# Fitting a nanobody to a DUF424 protein

A histidine sits on one strand of our target, a ring able to both pack and hydrogen bond, with hydrophobic side chains for neighbors. The protein is a DUF424 family member from Methanosarcinaceae archaeon Am2, and the binder we will follow is a nanobody. All structures and outcomes here came from computer modelling and interface scoring, with nothing measured at the bench.

Here is the target, possibly one domain of a longer protein: MYVKTYKSEKNFMVAVCDRDLIGQKLKNEKCEIHVSASFYQGNEADAETVTRLLMSATTANLIGKKSVSCAIDCELIDPDSVIYFGDIPHALYFTI

And here is the starting nanobody: QVQLVESGGGLVQAGGSLRLSCAASGRTDDIYAMGWFRQAQGKEREFVATILWFGEFTYYTNSVKGRFTISRDDATNTVYLQMNSLKPEDTAIYYCAAGRISRLSTLFLESSYDYWGQGTQVTVSS

Folding the sequences together gives this model.
């Protein structure tokens, strides 16, 4: 997985993407998205590292089966909040 | 409170281009999405495009795909909608919207957006 972090004064955002998705344009019945390398392509990381970063995040943006599973498995997101581009899941997490 | 001010609407011939802008001011630190909806005469308001707070993640309704581009200037909290290859069916009032989107599955719903501009008219003549 690729993981990229974004820090501001009040926010720590974690972007997570499955490696094979970088640069793809994904479409479903409602919309199309571009899996931007500039947004998602940070450091390579395993599931343990990704989970640790997600647990410290105030927001997260996840795309791909492995990436979204990390957030579901640590109970940060509800499976009902996931949207799909074919078989490819996409989810957001926010701490309020 | 957050205030949204749209500009850039007008009259253009089919095939032409317009660029809409929406400047956000006030307490913007809780805004996670900014986007555009449009309402043609006699129709319900529909989703057009949205951009997430970090600027690179964008969503478009399929009817504008490849013709419209949403972008954001983080320094000025301004969102732009570049509209190319305009068609008469693009004629509508375009509304800027901003919100704290808690779920992607509701991104396309008006109810997910807390703040709205007054709208700007776009008219595309044949």
């Amino acid at each position: 997985m690729y993981v990229k972090t974004y820090k501001s004064e009040k926010n720590f955002m974690v972007a997570v993407c499955d490696r094979d998705l970088i640069g793809q344009k994904l479409k479903n019945e409602k919309c199309e998205i571009h899996v931007s390398a500039s947004f998602y392509q940070g450091n390579e990381a395993d599931a343990e590292t990704v989970t640790r970063l997600l647990m410290s995040a105030t927001t997260a943006n996840l795309i791909g089966k492995k990436s979204v599973s990390c957030a579901i498995d640590c109970e940060l997101i509800d499976p009902d909040s996931v949207i799909y581009f074919g078989d490819i899941p996409h989810a957001l997490y926010f701490t309020i | 409170q957050v205030q949204l001010v749209e500009s850039g609407g007008g009259l253009v011939q089919a095939g032409g281009s317009l660029r809409l802008s929406c400047a956000a001011s006030g307490r913007t630190d809780d805004i996670y999405a900014m986007g555009w909806f449009r309402q043609a005469q006699g129709k319900e308001r529909e989703f057009v495009a949205t951009i997430l707070w970090f600027g690179e993640f964008t969503y478009y309704t399929n009817s504008v795909k490849g013709r419209f581009t949403i972008s954001r200037d983080d320094a000025t909290n301004t969102v732009y909608l570049q509209m190319n290859s305009l068609k008469p069916e693009d004629t509508a009032i375009y509304y800027c919207a901003a919100g704290r989107i808690s779920r992607l599955s509701t991104l396309f719903l008006e109810s997910s957006y807390d703040y709205w501009g007054q709208g700007t008219q776009v008219t595309v003549s044949s």

Residues are numbered sequentially along each chain, without an antibody numbering scheme.

That histidine is the target's His90. At the start, the binder's CDR2 met it with Tyr59, while CDR3 laid Leu104 against it and the target's Ile83, Ala91 and Leu92. To one side, the binder's Phe54 and Phe57 reached the target's helical Phe39. To the other, Tyr32 of CDR1 rested on the target's Phe94. Each design was made from the best one so far, which I will call the reference, and compared with it.

## CDR2 and the edges of the site

We begin with aspartate 29 to phenylalanine in CDR1, together with phenylalanine 57 to leucine in CDR2. Predicted binding was about the same, and the reference stayed. The binder's Asp29 had formed a salt bridge with the target's Lys10, which the new ring only grazed. Leu57 kept the target's Ile33 and Phe39 but no longer reached Tyr40. Neither lost contact seemed essential, although paired edits can mask each other.

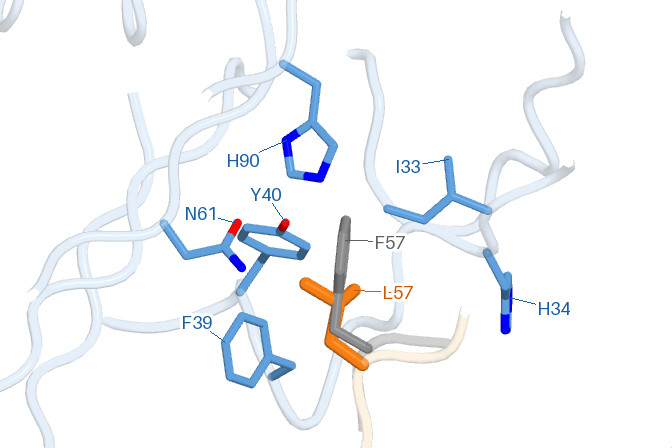
Phenylalanine 57 to leucine near the target's Ile33, Phe39 and Tyr40, with the old side chain in gray, the new one in orange and target residues in blue. In every panel, a dashed line is a polar contact in that particular model; some don't hold up in repeat predictions, and the text doesn't count them.

Serine 102 to threonine, in CDR3, left the score essentially level and was not kept. Both side chains merely brushed the target's Phe94, so the added methyl group apparently found little to do.

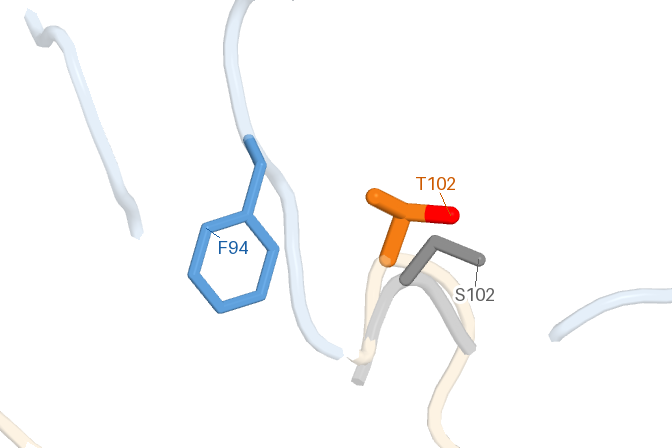
Serine 102 to threonine beside the target's Phe94.

The next design combined phenylalanine 57 to leucine with phenylalanine 108 to isoleucine in CDR3. The calculation had no real preference, so the reference stood. Leu57 now held only the target's Ile33, and Ile108 kept the target's Lys30 while losing Cys31. The binder's Phe54 picked up the target's Asn61, perhaps offsetting the reduced reach of the smaller side chains.

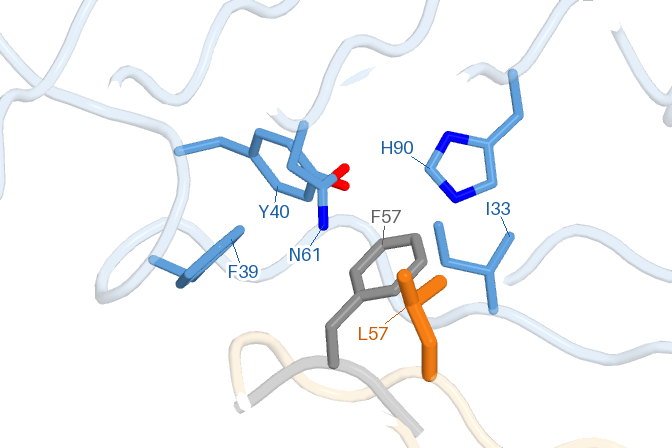
Phenylalanine 57 to leucine, with the target's Ile33, Phe39, Tyr40 and Asn61.

With tyrosine 59 to threonine, in CDR2, expected affinity hardly changed, and the edit was set aside. The tyrosine had packed against the target's Ile33 and His90 and hydrogen bonded to the histidine. Threonine instead touched the target's Cys31 and bonded to the Lys30 backbone, and the whole pose shifted. The binder's Phe57 left the target's Phe39 and Tyr40, while its Glu56 found the target's His34. This looked like an exchange of one arrangement for a comparable one.

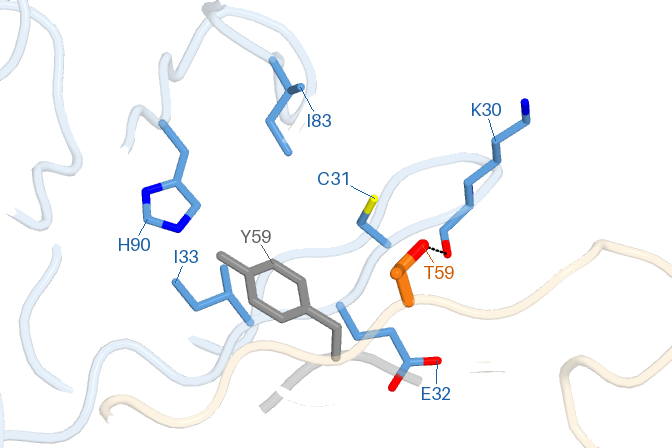
Tyrosine 59 to threonine among the target's Lys30, Cys31, Ile33 and His90.

## Around the target's Phe94 and Met13

Tyrosine 32 to phenylalanine came paired with arginine 103 to lysine in CDR3. This design was neither superior nor inferior by the score, and the reference remained. Without the hydroxyl, the binder's ring still lay on the target's Phe94 and also reached Ile96. Lys103, however, lost the arginine's contact with the target's Ser81. A gain and a loss may have cancelled.

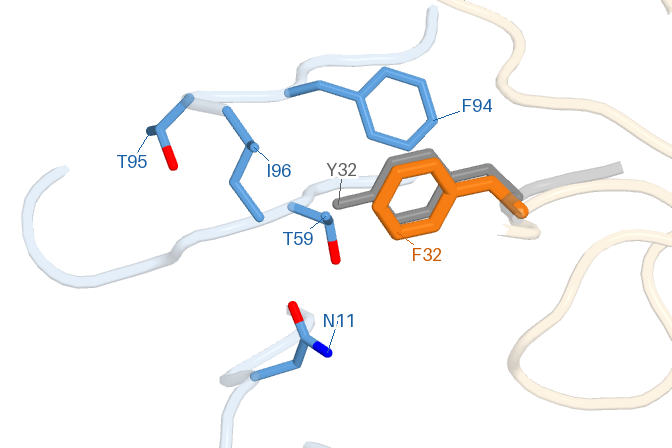
Tyrosine 32 to phenylalanine near the target's Phe94 and Ile96.

Then came tyrosine 32 to leucine, alone. The calculation favored it, and it became the reference. Leucine packed against the target's Phe94 just as tyrosine had, so the contacts do not explain the gain. Possibly a smaller nonpolar side chain settled more easily beside that ring.

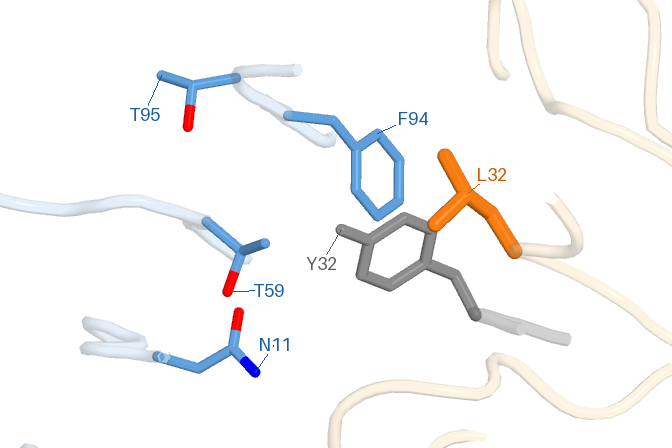
Tyrosine 32 to leucine, with the target's Asn11, Thr59 and Phe94.

On that background, phenylalanine 54 to isoleucine in CDR2 was joined by serine 105 to lysine in CDR3. Predicted binding was far stronger, and both edits were carried forward. In the reference, the binder's Phe54 had rested on the target's Thr59, whereas isoleucine lay against the target's Asn11 and Met13. The binder's Ser105 had only skimmed the target's Asp80, Ser81 and Ile83. Lysine packed along the last two and hydrogen bonded to the Asp80 backbone, although the binder's Arg103 let go of Ser81.

Lysine plausibly suited this spot because its long carbon chain can cover a surface while its amine reaches a backbone oxygen. The two edits arrived together, though, so we cannot divide the credit.

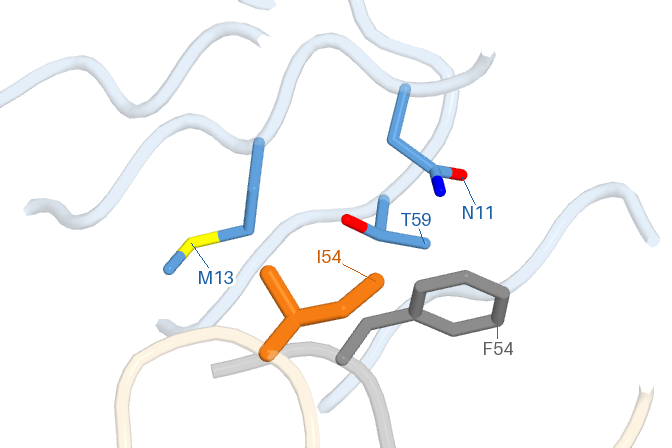
Phenylalanine 54 to isoleucine beside the target's Asn11, Met13 and Thr59.

## CDR3 and the strands around the target's His90

Leucine 32 to tryptophan with leucine 104 to arginine was far inferior by the score, and both were dropped. Trp32 still met the target's Phe94. But where the binder's Leu104 had nestled against the target's Ile83, His90, Ala91 and Leu92, arginine made no lasting contact, and neighboring Lys105 lost its hold too. A charged group facing a largely nonpolar patch is a likely cause, though the tryptophan may have contributed.

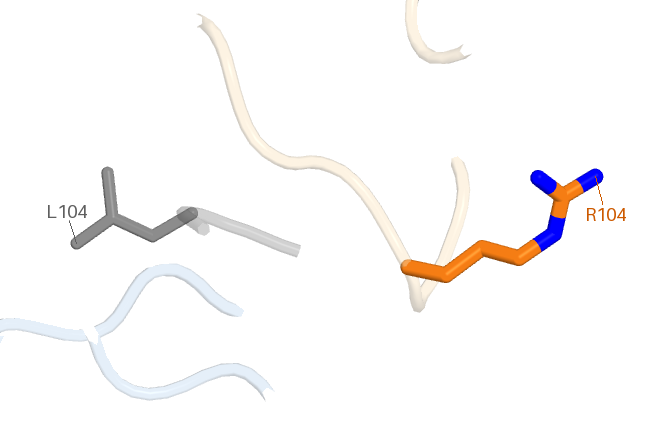
Leucine 104 to arginine, with the old binder laid onto the new pose and no target residue close enough to draw.

Two adjacent CDR3 edits followed, isoleucine 101 to glycine and serine 102 to glycine. These were expected to reduce affinity and were not retained. Both positions only grazed the target's Phe94 before and after, with Gly101 also brushing Ile96, so the contacts say little. Consecutive glycines may have made the loop too flexible.

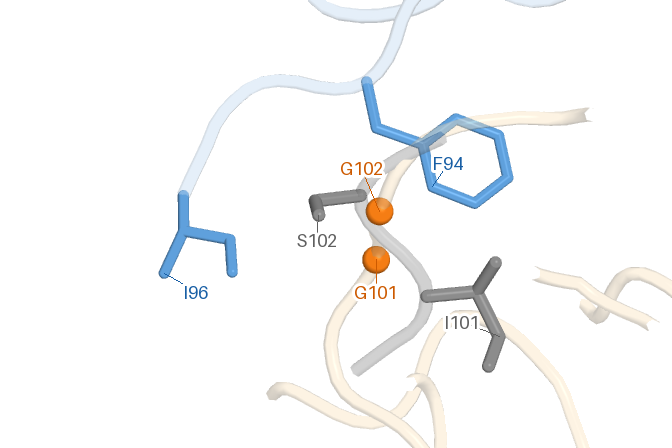
Isoleucine 101 to glycine and serine 102 to glycine near the target's Phe94 and Ile96.

Leucine 104 to aspartate, as a single edit, was disfavored by the calculation, leaving the reference in place. Aspartate kept none of the leucine's contacts, and the binder's Lys105 slipped off the target's Ile83. The binder's Leu107 moved against the target's Leu92 without making up the difference. Burying a carboxylate costs it its water, and this patch probably offered little in return.

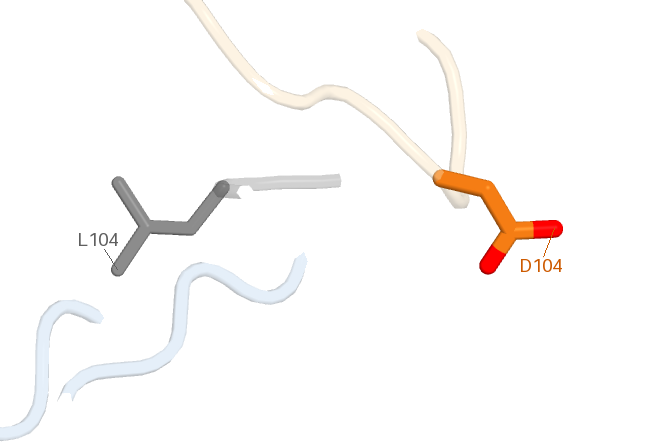
Leucine 104 to aspartate, with the old binder laid onto the new pose and no target residue within drawing range.

What about leucine 104 to phenylalanine? Predicted binding was much weaker, and the leucine stayed. The ring left the patch around the target's His90 and lay on Phe94 instead. The binder's Leu52 lost the target's Leu92, and Lys105 lost its bond to the target's Asp80 backbone. Being hydrophobic was evidently not enough, and I infer that the patch also selected for leucine's size and branched shape.

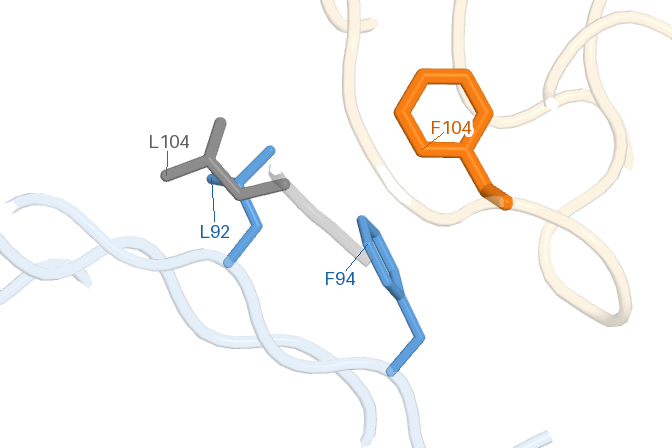
Leucine 104 to phenylalanine, with the target's Leu92 and Phe94.

Another design carried leucine 52 to arginine in CDR2 and lysine 105 to tryptophan. It was strongly disfavored and was discarded. The binder's Leu52 had covered the target's Leu92, and Lys105 had engaged the target's Asp80, Ser81 and Ile83. The model could not place this variant reliably, so its contacts are unknown. Putting charge against a leucine or replacing the lysine's amine with a bulky ring could each have done harm.

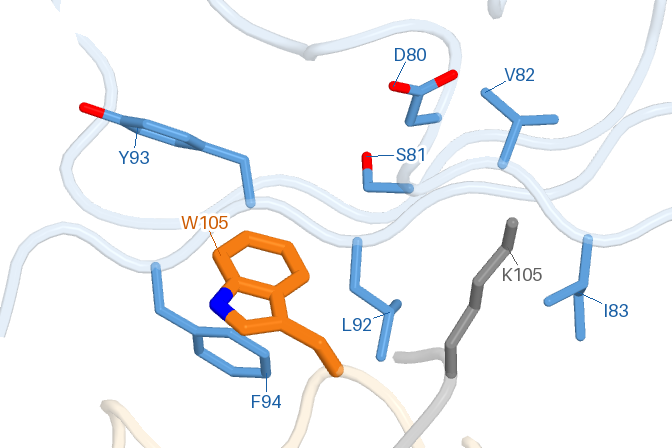
Lysine 105 to tryptophan, with the variant laid onto the earlier design's pose near the target's Asp80, Ser81 and Ile83.

## The flanks of CDR2 and CDR3

Tyrosine 59 to glutamine plus isoleucine 101 to tyrosine proved inferior by the score, and the reference held. Glutamine gave up the target's Ile33 and His90 for Cys31, while Tyr101 barely reached the target's Asn11 and Phe94. The binder's Leu52 also came off the target's Leu92, and Leu104 traded Ile83 for Phe94. Threonine at the binder's position 59 had been tolerated earlier, so the missing tyrosine need not be the cause. The disturbed central packing may have mattered more.

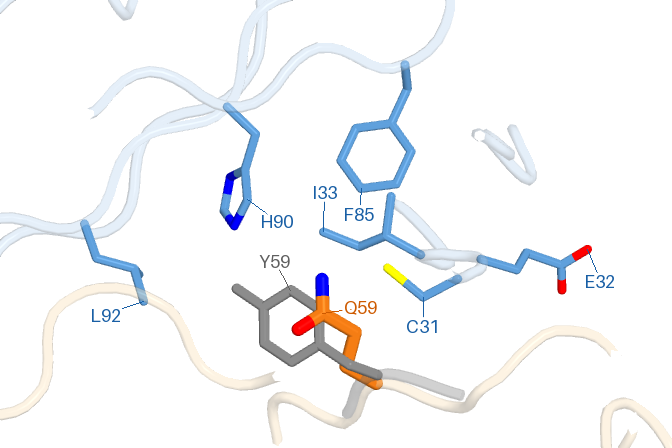
Tyrosine 59 to glutamine near the target's Cys31, Ile33 and His90.

Serine 102 to leucine and leucine 109 to aspartate, both in CDR3, were together expected to enhance affinity. This design became the reference. Leu102 packed properly against the target's Phe94, which serine, threonine and glycine had only brushed. Asp109 came just within reach of the target's Lys30, where leucine had made no stable contact. Longer nonpolar reach and a weak charge attraction are both reasonable explanations, but neither edit was tested alone.

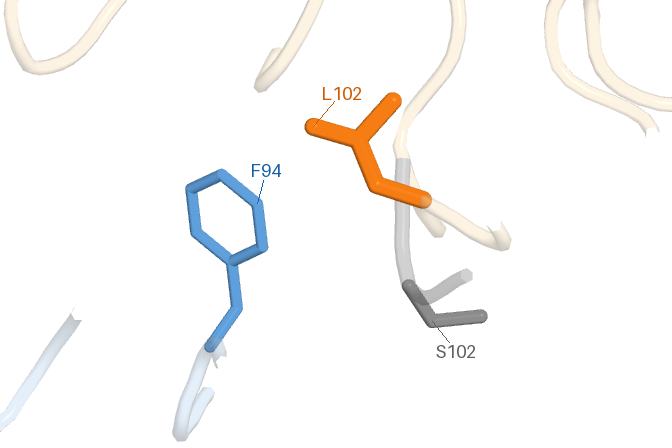
Serine 102 to leucine beside the target's Phe94.

Glutamate 56 to glycine, in CDR2, was superior by the score and was adopted. The glutamate had hydrogen bonded to the target's Ser36 and Ser38 at the start, but in the reference it had no persistent partner, and neither did glycine. The contacts therefore give no explanation. Removing an unpaired charge or easing the loop's turn might have helped.

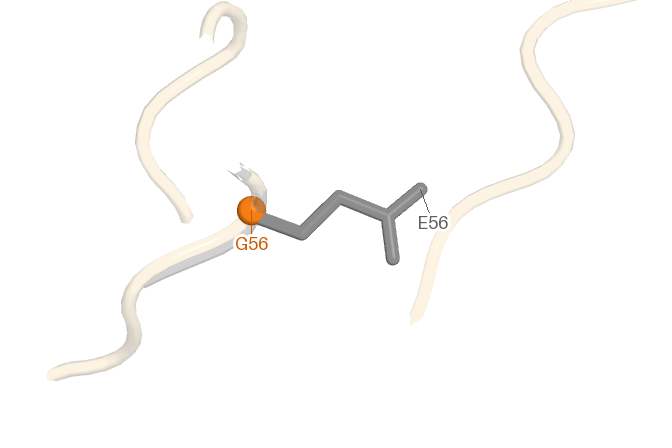
Glutamate 56 to glycine, with no target residue near enough to be shown.

For leucine 104 to histidine with phenylalanine 108 to methionine, predicted binding was far weaker, and the reference was kept. The binder's His104 made no steady contact where leucine had filled the patch, and Lys105 again lost its bond to the target's Asp80 backbone. Met108 retained the target's Cys31 but lost Lys30 and Ile83. The pattern resembled the other replacements of Leu104, although the methionine may share responsibility.

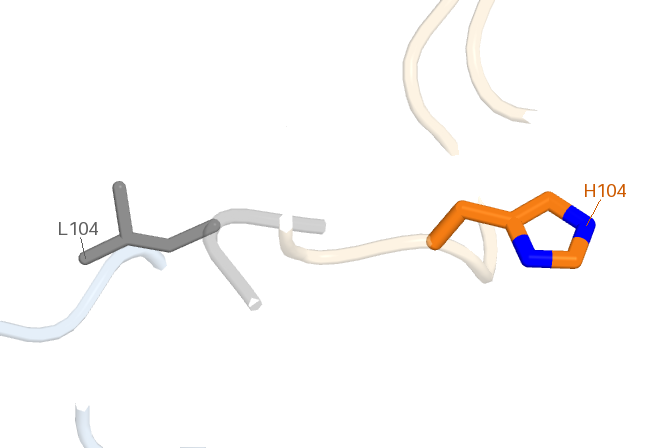
Leucine 104 to histidine, with the old binder laid onto the new pose and no target residue close enough to appear.

## The whole interface

The best design overall was the one that added glutamate 56 to glycine. It also carried tyrosine 32 to leucine, phenylalanine 54 to isoleucine, serine 102 to leucine, serine 105 to lysine and leucine 109 to aspartate. Its predicted binding was far stronger than that of the starting nanobody, and its interface was modelled with confidence.

Its sequence was: QVQLVESGGGLVQAGGSLRLSCAASGRTDDILAMGWFRQAQGKEREFVATILWIGGFTYYTNSVKGRFTISRDDATNTVYLQMNSLKPEDTAIYYCAAGRILRLKTLFDESSYDYWGQGTQVTVSS

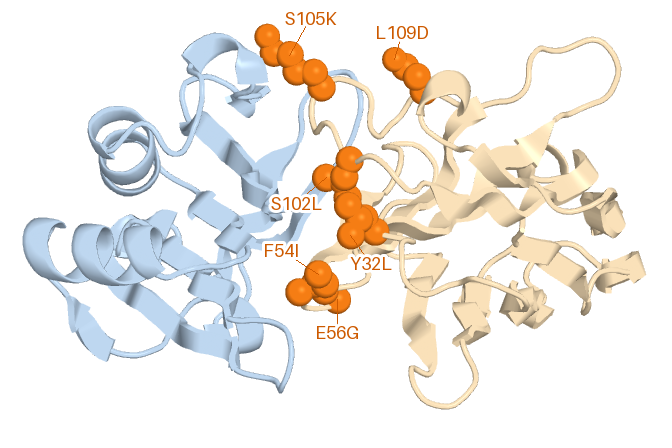
The final complex, with the target in pale blue, the binder in pale orange and side chains that differ from the start as orange spheres.

So what does this target want? Above all, the predictions favored leucine at the binder's position 104, against the target's Ile83, His90, Ala91 and Leu92, with Leu52 also covering Leu92. They favored leucine over tyrosine at the binder's position 32, and a small, uncharged glycine at 56. As members of paired edits, they favored the binder's Leu102 on the target's Phe94, Ile54 on Asn11 and Met13, Lys105 reaching the Asp80 backbone, and Asp109 near Lys30.

The binder's aromatic Phe57, Tyr59 and Phe108 completed the modelled interface, though each could be made smaller in some design with little change. Framework residues Tyr60, Asn62 and Lys65 lined the edge at the target's Asn28 and Glu32.

The calculations disfavored charged or aromatic side chains at the binder's position 104, paired glycines at 101 and 102, and arginine at 52 combined with tryptophan at 105. What they favored was branched aliphatic packing across the target's strands, with charged groups kept to the rim.